Side-chain changes in a minibinder against anhydro-N-acetylmuramic acid kinase

The target is anhydro-N-acetylmuramic acid kinase from Stappiaceae, possibly a single domain of it.

Target sequence: MIVFETSRLKVRKWRRNDFDTLLSVYGNQKVCRYIDDGSPLSADEARAWLSVTQTNYEKRGYGMWALTAKDTSATIGFGGLVHPGNQKTPEIKYALDVDHWRQGYATEFVSAACSHGFDRFALPSIIATVAAENFASIHVLEKCGFSATGDQLESDGSITLVFQKTAI

Starting binder sequence: MASPEMQALAREVAAALRQEMAGRKVTRREINEALSEEGIRAAIREVHPDADQDELYRVVRENILEVLVAWIEQNGSGRF

Computed backbone of the complex, before any changes:
Amino acid sequence: MIVFETSRLKVRKWRRNDFDTLLSVYGNQKVCRYIDDGSPLSADEARAWLSVTQTNYEKRGYGMWALTAKDTSATIGFGGLVHPGNQKTPEIKYALDVDHWRQGYATEFVSAACSHGFDRFALPSIIATVAAENFASIHVLEKCGFSATGDQLESDGSITLVFQKTAI
Amino acid sequence: MASPEMQALAREVAAALRQEMAGRKVTRREINEALSEEGIRAAIREVHPDADQDELYRVVRENILEVLVAWIEQNGSGRF
């Protein structure tokens, strides 16, 4: 089920058979380094996440999506709009397999996903949270028109930056 | 399929696990410890000390996904 397309991506809802790809992408240490506590995604967590995003599609019409490259039909990563802890403002997340880094896919996805959220769901704004040391993701957010709005001190003493993009 | 009574006991244990984590930030380490075999068996002893511990453990495992779902919904904000 295609949610939207970009020049190089078909973005679709998750399917049960995405389980192995989720573990492969989020199990790579370079990918998960700045996500949560830096530990790879477990099988139980992947099963739970597949369930959570299905519920979010029913509840909100959006959630986590799969990024499929048009030229290969391969799933190269995941991303979407979520509401952690039922926060009022939607938050964008993404992760790509390492073989597709630094080819503009993250910027391409983030830009299109925000437009989709603003246009289809009339979302007034979208935030992103990013580790202060994750310079690549900060760059992607800035290129997509996000602006820094603050930071959060984590319990381990690390700093999370908060970015926001507002619908025009 | 476990009896309706055993399923109800298992849901009570799962609810106790969720309640223990409610209203506070729970780390991935904490959730993994709580949902380990030792953690689940400790919860069973606390909530239903007189039930069949091994059978109840197996049935609680069938409800563990619900606890992880609740944890992901509460703590799904990761930074990039």
């Amino acid at each position: 089920m295609i949610v939207f397309e970009t020049s190089r991506l078909k973005v679709r809802k998750w399917r049960r058979n995405d389980f192995d790809t989720l573990l492969s992408v989020y199990g790579n240490q370079k990918v998960c380094r700045y996500i949560d506590d830096g530990s790879p995604l477990s099988a139980d967590e992947a099963r739970a996440w597949l369930s959570v995003t299905q519920t979010n599609y029913e509840k909100r019409g959006y959630g986590m999506w799969a990024l499929t490259a048009k030229d290969t039909s391969a799933t190269i990563g995941f991303g979407g709009l979520v509401h952690p802890g039922n926060q009022k403002t939607p938050e964008i997340k993404y992760a790509l397999d390492v073989d597709h880094w630094r080819q503009g896919y993250a910027t391409e996805f983030v830009s299109a996903a925000c437009s989709h959220g603003f246009d289809r769901f009339a979302l007034p704004s979208i935030i992103a949270t990013v580790a202060a040391e994750n310079f690549a993701s900060i760059h992607v957010l800035e290129k997509c028109g996000f602006s820094a709005t603050g930071d959060q001190l984590e319990s381990d003493g690390s700093i999370t930056l908060v970015f926001q993009k507002t619908a025009i | 399929m476990a009896s309706p009574e055993m399923q109800a006991l298992a849901r009570e244990v799962a609810a106790a696990l969720r309640q223990e984590m409610a209203g506070r930030k729970v780390t991935r380490r904490e959730i993994n410890e709580a949902l380990s075999e030792e953690g689940i068996r400790a919860a069973i002893r606390e909530v239903h000390p007189d039930a069949d511990q091994d059978e109840l453990y197996r049935v609680v495992r069938e409800n563990i996904l619900e606890v992880l779902v609740a944890w992901i919904e509460q703590n799904g904000s990761g930074r990039f």

All structures and outcomes here are computed rather than measured, and real binding may differ from these predictions.

(1) L65R+L68E is expected to be a much weaker binder than the starting design. In the binder's fourth helix, Leu65 lies against target Arg47 and Ala48, and Leu68 against target Asp44. The variant cannot be placed reliably on the target. Each new charge would face a like charge, so repulsion may add to the loss of nonpolar contact.

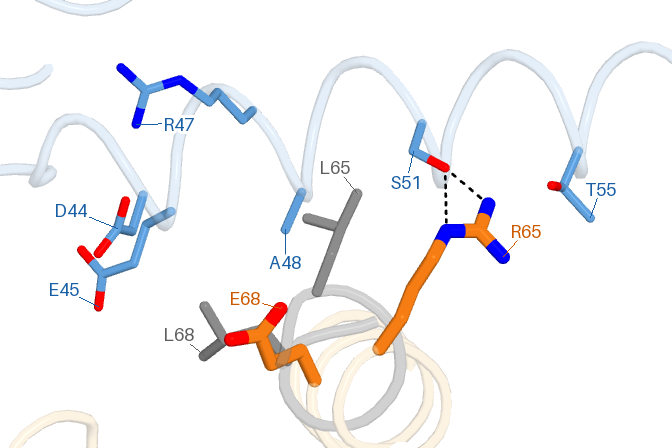
L65R+L68E near target Asp44, Glu45, Arg47 and Ala48, with old side chains gray, new ones orange and target residues blue. In every panel, a dashed line is a polar contact in that particular model; the discussion ignores those that don't recur across predictions.

(2) K25N+L68E ranks far lower than the starting design, which remains the working design. Binder Lys25, in a loop, forms a salt bridge with target Glu154 that neutral asparagine cannot reproduce, and Glu68 again brings an acid toward target Asp44. No dependable binding mode emerges, and either change could be responsible.

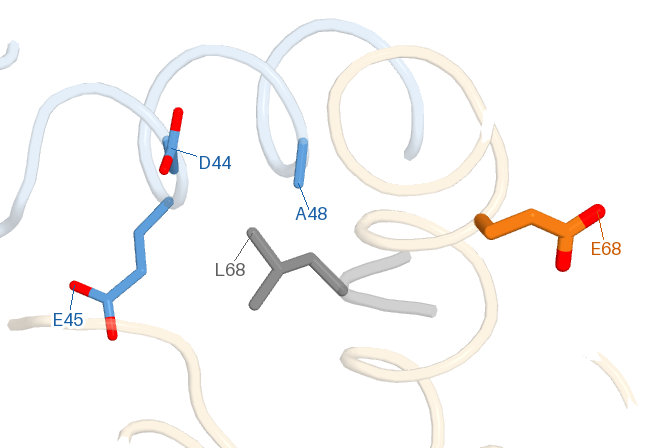
L68E laid onto the earlier design's pose, beside target Asp44, Glu45 and Ala48.

(3) V69M+Q74L is predicted to impair binding. Both positions lie in the fourth helix, where Val69 rests against target Ala48 and Val52 while Gln74 only grazes target Gly85. The longer methionine may crowd the target helix, but the variant's placement is too uncertain to confirm this.

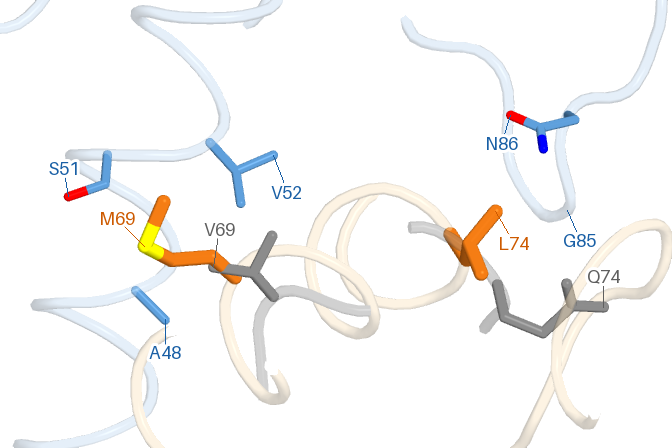
V69M+Q74L with target Ala48, Ser51, Val52, Gly85 and Asn86.

(4) M21I+A70F is expected to be a much stronger binder and becomes the working design. Neither position, in the first and fourth helices respectively, keeps contact with the target before or after. Elsewhere, binder Thr27 gains a hydrogen bond to target Asp37, while binder Arg28 loses its salt bridge to Asp37 and reaches target Leu41. The new hydrophobic side chains may settle the binder's own fold, but direct contacts do not explain their effect.

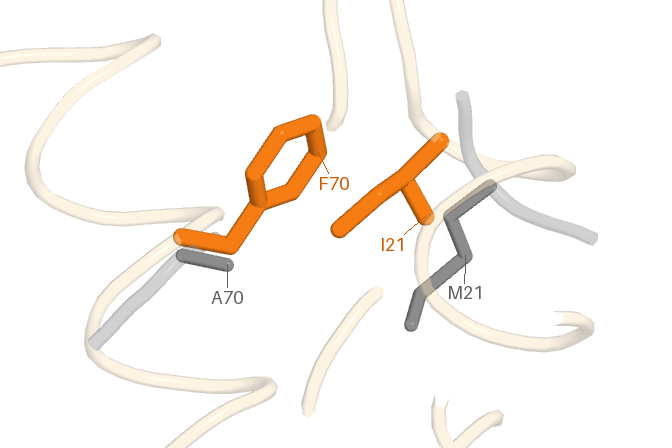
M21I+A70F, with no target residue close enough to be drawn.

(5) K25Y+V26A ranks far below the working design and yields no trustworthy complex. Tyrosine removes the charge that pairs binder Lys25 with target Glu154. The neighboring Val26 has no lasting target contact, although shortening it could disturb the loop that presents Lys25.

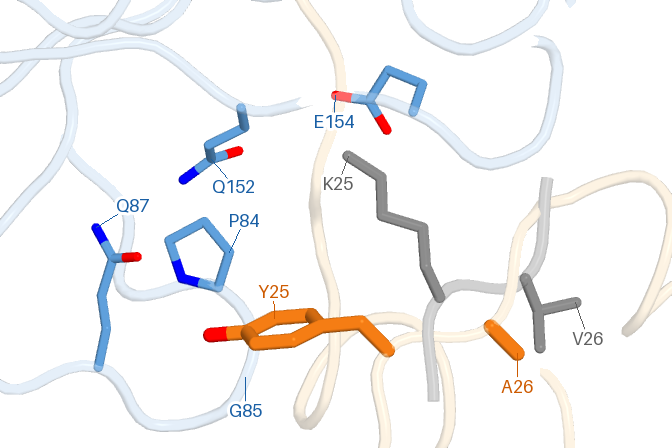
K25Y+V26A near target Pro84, Gly85, Gln87, Gln152 and Glu154.

(6) S77A+G78L, in the binder's C-terminal loop, is predicted to impair binding. Ser77 brushes target Ile35, Asp36 and Trp49, and the Gly78 backbone hydrogen bonds to target Lys93. Both replacements merely skim Lys93, and binder Arg79 loses its backbone bond to target Asp36 and its contact with Thr129. The tail may need glycine's flexibility to lie correctly.

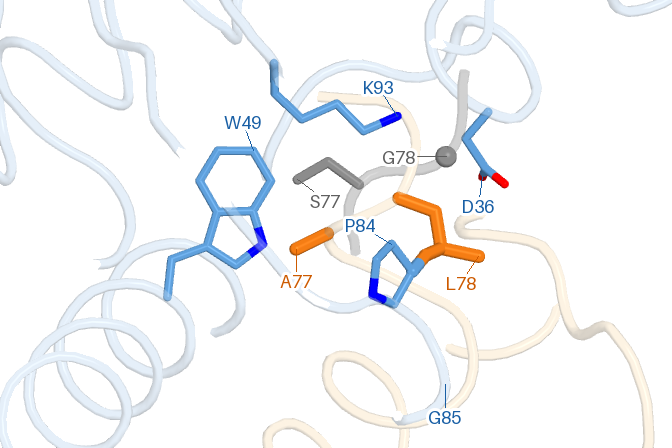
S77A+G78L among target Asp36, Trp49, Pro84, Gly85 and Lys93.

(7) L68K+Q74S is expected to be a far weaker binder, with no reliable position on the target. Binder Leu68 contacts target Asp44, and Gln74 now shares a backbone hydrogen bond with target Gly85. Serine could in principle keep that bond, and lysine could pair with Asp44. The result hints that position 68 needs nonpolar bulk more than a complementary charge.

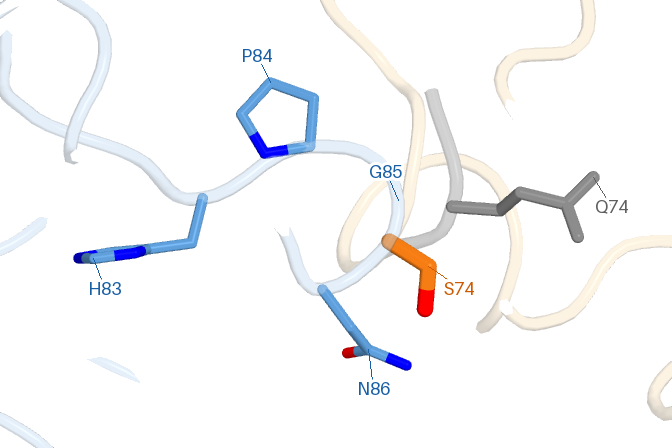
Q74S beside target His83, Pro84, Gly85 and Asn86.

(8) L68F+R79Y ranks about level with the working design and is not carried forward. Binder Phe68 keeps the contact with target Asp44 and adds Glu45. In the tail, Arg79 lies along target Thr129, Val130 and Ala131 and hydrogen bonds to Asp36, Ser158 and Thr160, whereas Tyr79 moves to Trp49, Val82 and Pro84. The binder shifts, losing the bond from its Glu73 to target Gly85 but gaining bonds from its Asn32 to target Ser42 and Glu45. Gains and losses may roughly cancel.

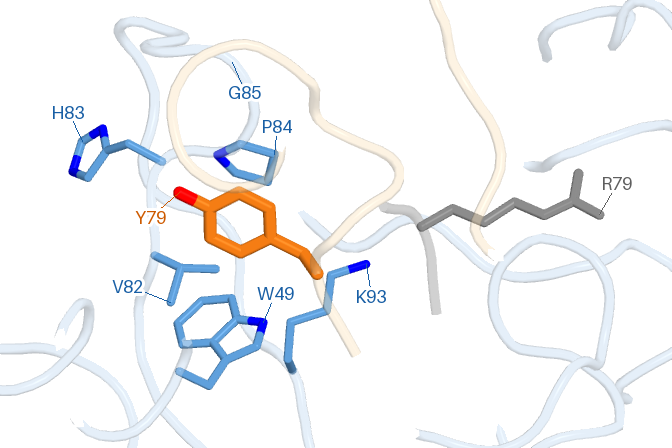
R79Y with the old binder laid onto the new pose, near target Trp49, Val82, Pro84 and Lys93.

(9) T27A+I72F is predicted to impair binding greatly. Alanine removes the hydrogen bond from the binder's loop residue Thr27 to target Asp37. In the fourth helix, Phe72 retains the contacts of Ile72 with target Ala48, Trp49 and Val52 and adds Glu45. However, binder Trp71 loses contact with Glu45, and Arg28 moves toward target Asp36 and Asp37, suggesting that the larger ring displaces its neighbors.

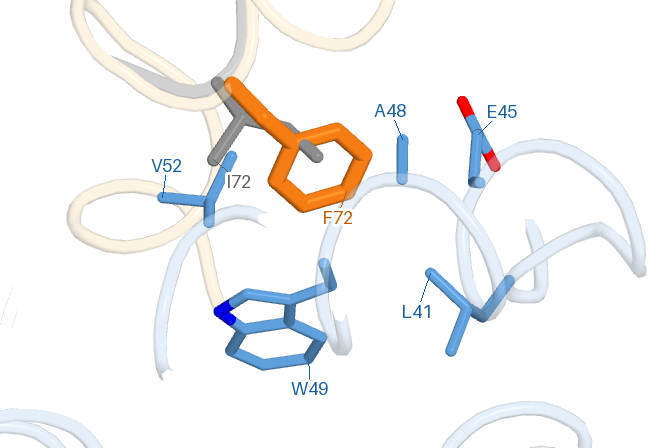
I72F against target Leu41, Glu45, Ala48, Trp49 and Val52.

(10) T27K+I72F also ranks much lower. Binder Lys27 touches target Asp36, Asp37 and Glu154, but forms no salt bridge and does not replace the threonine hydrogen bond. With Phe72 present, binder Trp71 again loses target Glu45 and Arg28 again loses target Leu41. Crowding at position 72 is plausible, though both variants also give up Thr27.

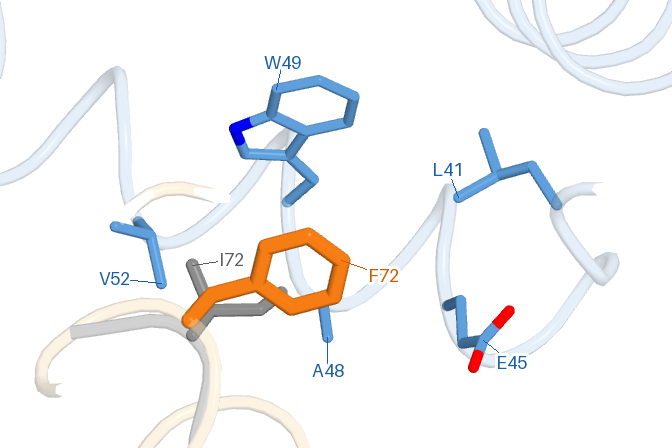
I72F, here accompanying T27K, with target Leu41, Glu45, Ala48, Trp49 and Val52.

(11) With K25M+I72P, a far weaker binder is expected, and its placement is unresolved. Methionine resembles binder Lys25 in length but cannot form its salt bridge to target Glu154. Proline probably distorts the fourth helix just where Ile72 meets target Ala48, Trp49 and Val52.

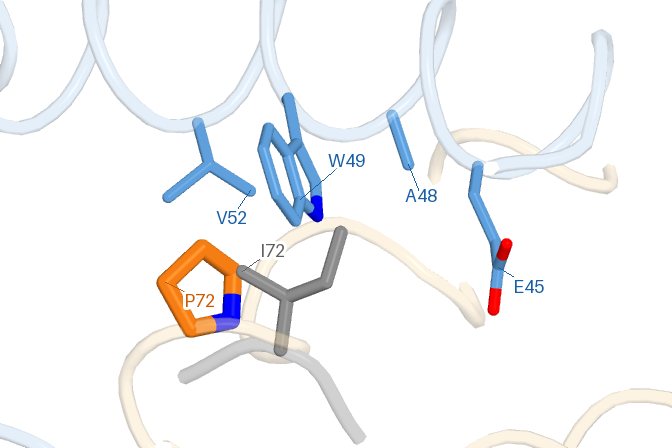
I72P facing target Glu45, Ala48, Trp49 and Val52.

(12) L68V+N75D ranks far lower and gives no credible complex. Valine is nonpolar, but it is shorter than Leu68 and less suited to a helix, so it may fall short of target Asp44. Binder Asn75, at the end of that helix, only brushes target Pro84, yet its new negative charge could also contribute.

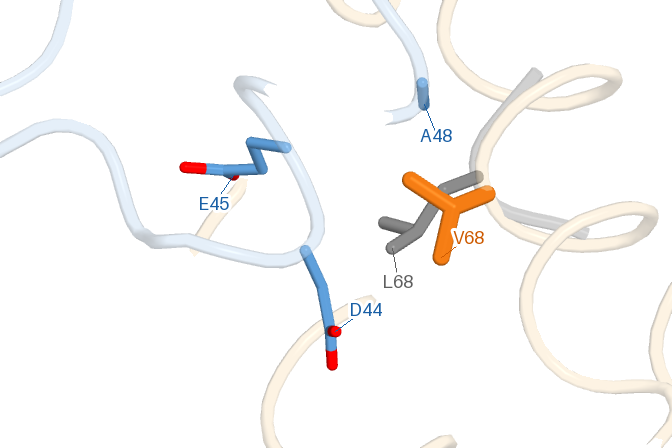
L68V near target Asp44, Glu45 and Ala48.

(13) E20Q+R28K is predicted to impair binding severely. Position 20, in the first helix, stays clear of the target. Arg28, in the second helix, hydrogen bonds to target Asp36 and Ser39, touches Pro40 and Leu41, and pairs with Glu45. Lys28 keeps the salt bridge and bonds to the Ser39 and Pro40 backbone but loses Asp36 and Leu41, while binder Thr27 releases target Asp37. Arginine's broad guanidinium group seems to offer more than charge alone.

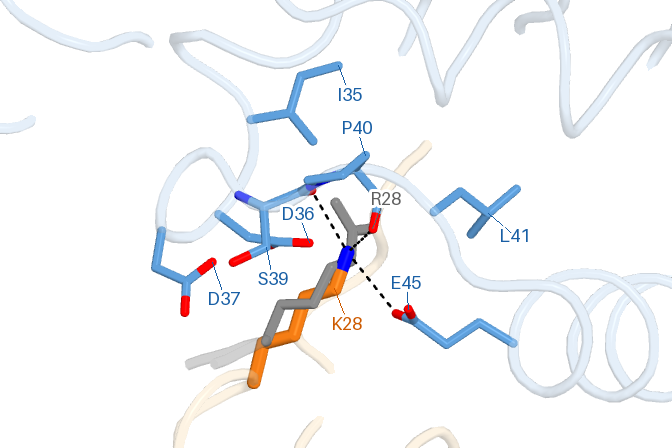
R28K among target Asp36, Asp37, Ser39, Pro40, Leu41 and Glu45.

(14) R28V+N75P is expected to be a much weaker binder, and no convincing binding mode is found. Valine can supply neither the salt bridge from binder Arg28 to target Glu45 nor its side-chain bond to the Ser39 backbone. Proline at position 75, near target Pro84, may also bend the start of the binder's tail.

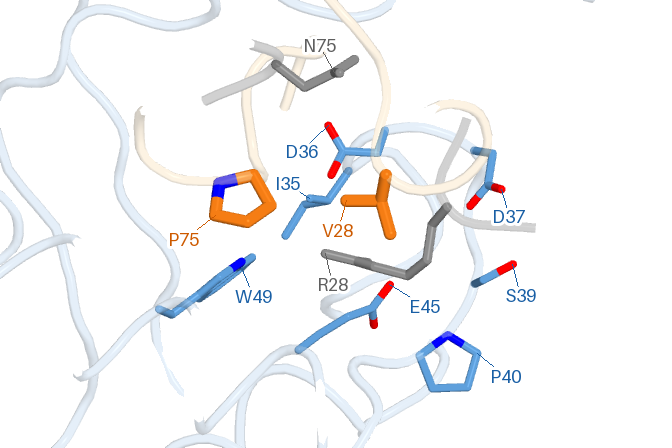
R28V+N75P with target Asp36, Asp37, Ser39, Pro40, Glu45 and Trp49.

(15) V69A+F80Y is predicted to improve binding and becomes the working design, retaining M21I+A70F. Binder Ala69 touches target Ala48 and Val52 only lightly, and Leu65 gains contact with target Asp44. At the C-terminus, Tyr80 keeps the contacts of Phe80 with target Lys93 and Tyr94 and its backbone bonds to Thr129 and Ala131. It trades Ile92 and Val130 for Tyr26 and Ile35, hydrogen bonds to Tyr26, and adds a backbone bond to Asn134. The hydroxyl plausibly suits this partly polar site, although the smaller residue at 69 may share the credit.

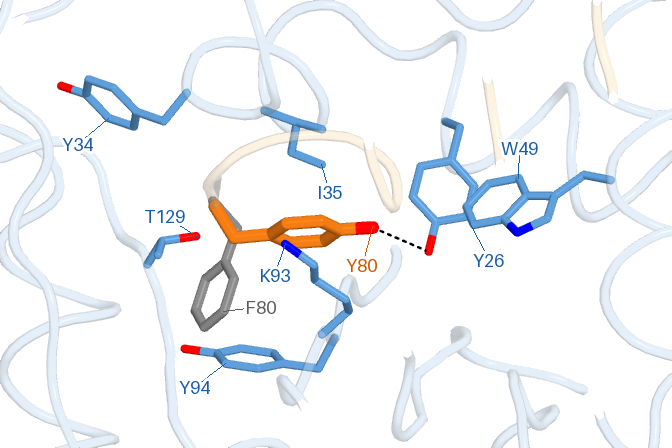
F80Y among target Tyr26, Ile35, Lys93, Tyr94 and Thr129.

(16) K25R+N32L ranks far below the new working design. Binder Arg25 preserves the salt bridge with target Glu154. In the second helix, Asn32 lightly touches target Ser42, whereas Leu32 presses against Glu45. Binder Thr27 loses target Asp37, and Arg28 rearranges, losing its backbone bond to target Asp36. A nonpolar group beside Glu45 may unsettle this polar network, but the two changes are not separated.

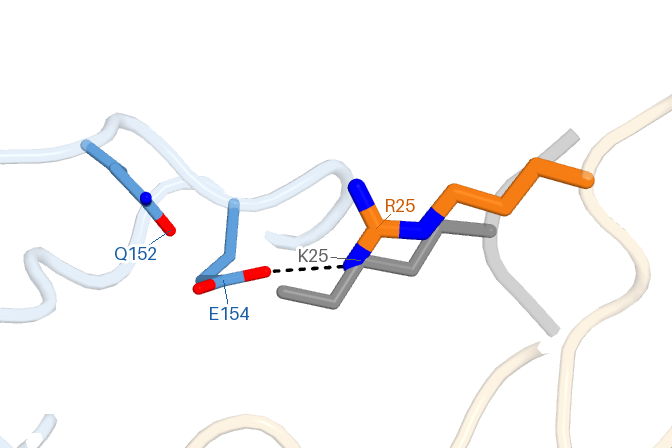
K25R beside target Gln152 and Glu154.

(17) L65D+L68S is predicted to impair binding markedly. The two binder leucines cover target Asp44 and Arg47, but Asp65 makes no lasting contact, even with Arg47, and Ser68 only grazes target Ala48. Further away, binder Arg29 loses its salt bridge to target Asp37, and Tyr80 its hydrogen bond to target Tyr26. Short polar side chains apparently fail to keep this helix seated.

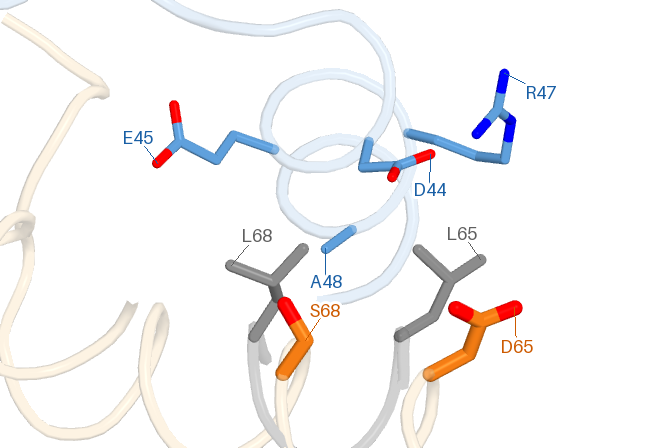
L65D+L68S opposite target Asp44, Glu45, Arg47 and Ala48.

(18) R61D+E73K, in the fourth helix, leaves predicted binding about unchanged and is not adopted. Asp61 gives up the salt bridge from binder Arg61 to target Asp44. Lys73, like Glu73, lies against target Val52 and bonds through its backbone to Gly85, and neither contact requires a particular charge. Binder Ser77 gains target Lys93, while Tyr80 loses target Tyr26. The lost contacts may be dispensable, or their loss may be offset.

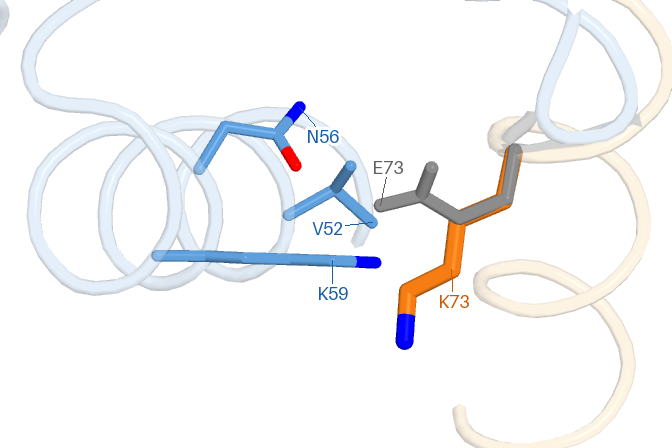
E73K near target Val52, Asn56 and Lys59.

The best design overall is variant 15, which carries M21I+V69A+A70F+F80Y and ranks far higher than the starting design, with a confidently predicted interface.

Final binder sequence: MASPEMQALAREVAAALRQEIAGRKVTRREINEALSEEGIRAAIREVHPDADQDELYRVVRENILEVLAFWIEQNGSGRY

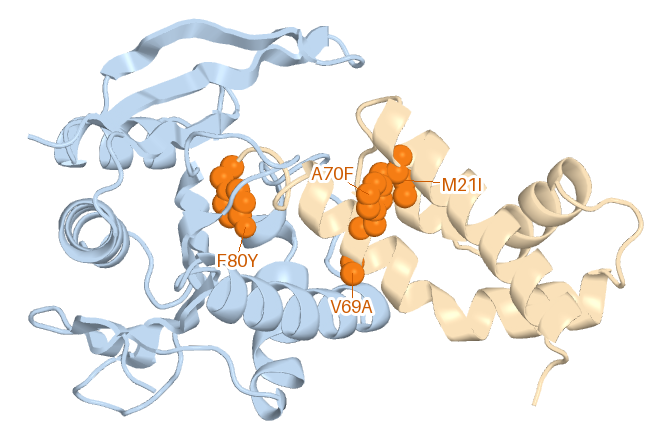
The whole final complex, with the target pale blue, the binder pale orange and side chains that differ from the start as orange spheres.

Because every variant carries two changes, preferences at single positions are inferences. Against the target's acidic residues, the predictions favor binder Lys25 for Glu154, a hydrogen-bonding Thr27 and a basic Arg29 for Asp37, and Arg28 for Glu45 and the Ser39 backbone. Against the target helix from Asp44 to Val52, they favor a nonpolar face: leucine at 65, leucine or possibly phenylalanine at 68, a small residue at 69, and isoleucine at 72 beside Trp71. Along the target strands, they favor a flexible tail with Gly78, Arg79 and a terminal tyrosine reaching Lys93 and Tyr94. The hydrophobic pair Ile21 and Phe70 is favored despite lying off the interface, and the charges at 61 and 73 appear negotiable when reversed together.

The predictions argue against charged or short side chains at 65 and 68, replacing Lys25, Thr27 or Arg28, and leucine at 32. They also disfavor extra bulk at 69, 72 or 78, and proline in the fourth helix.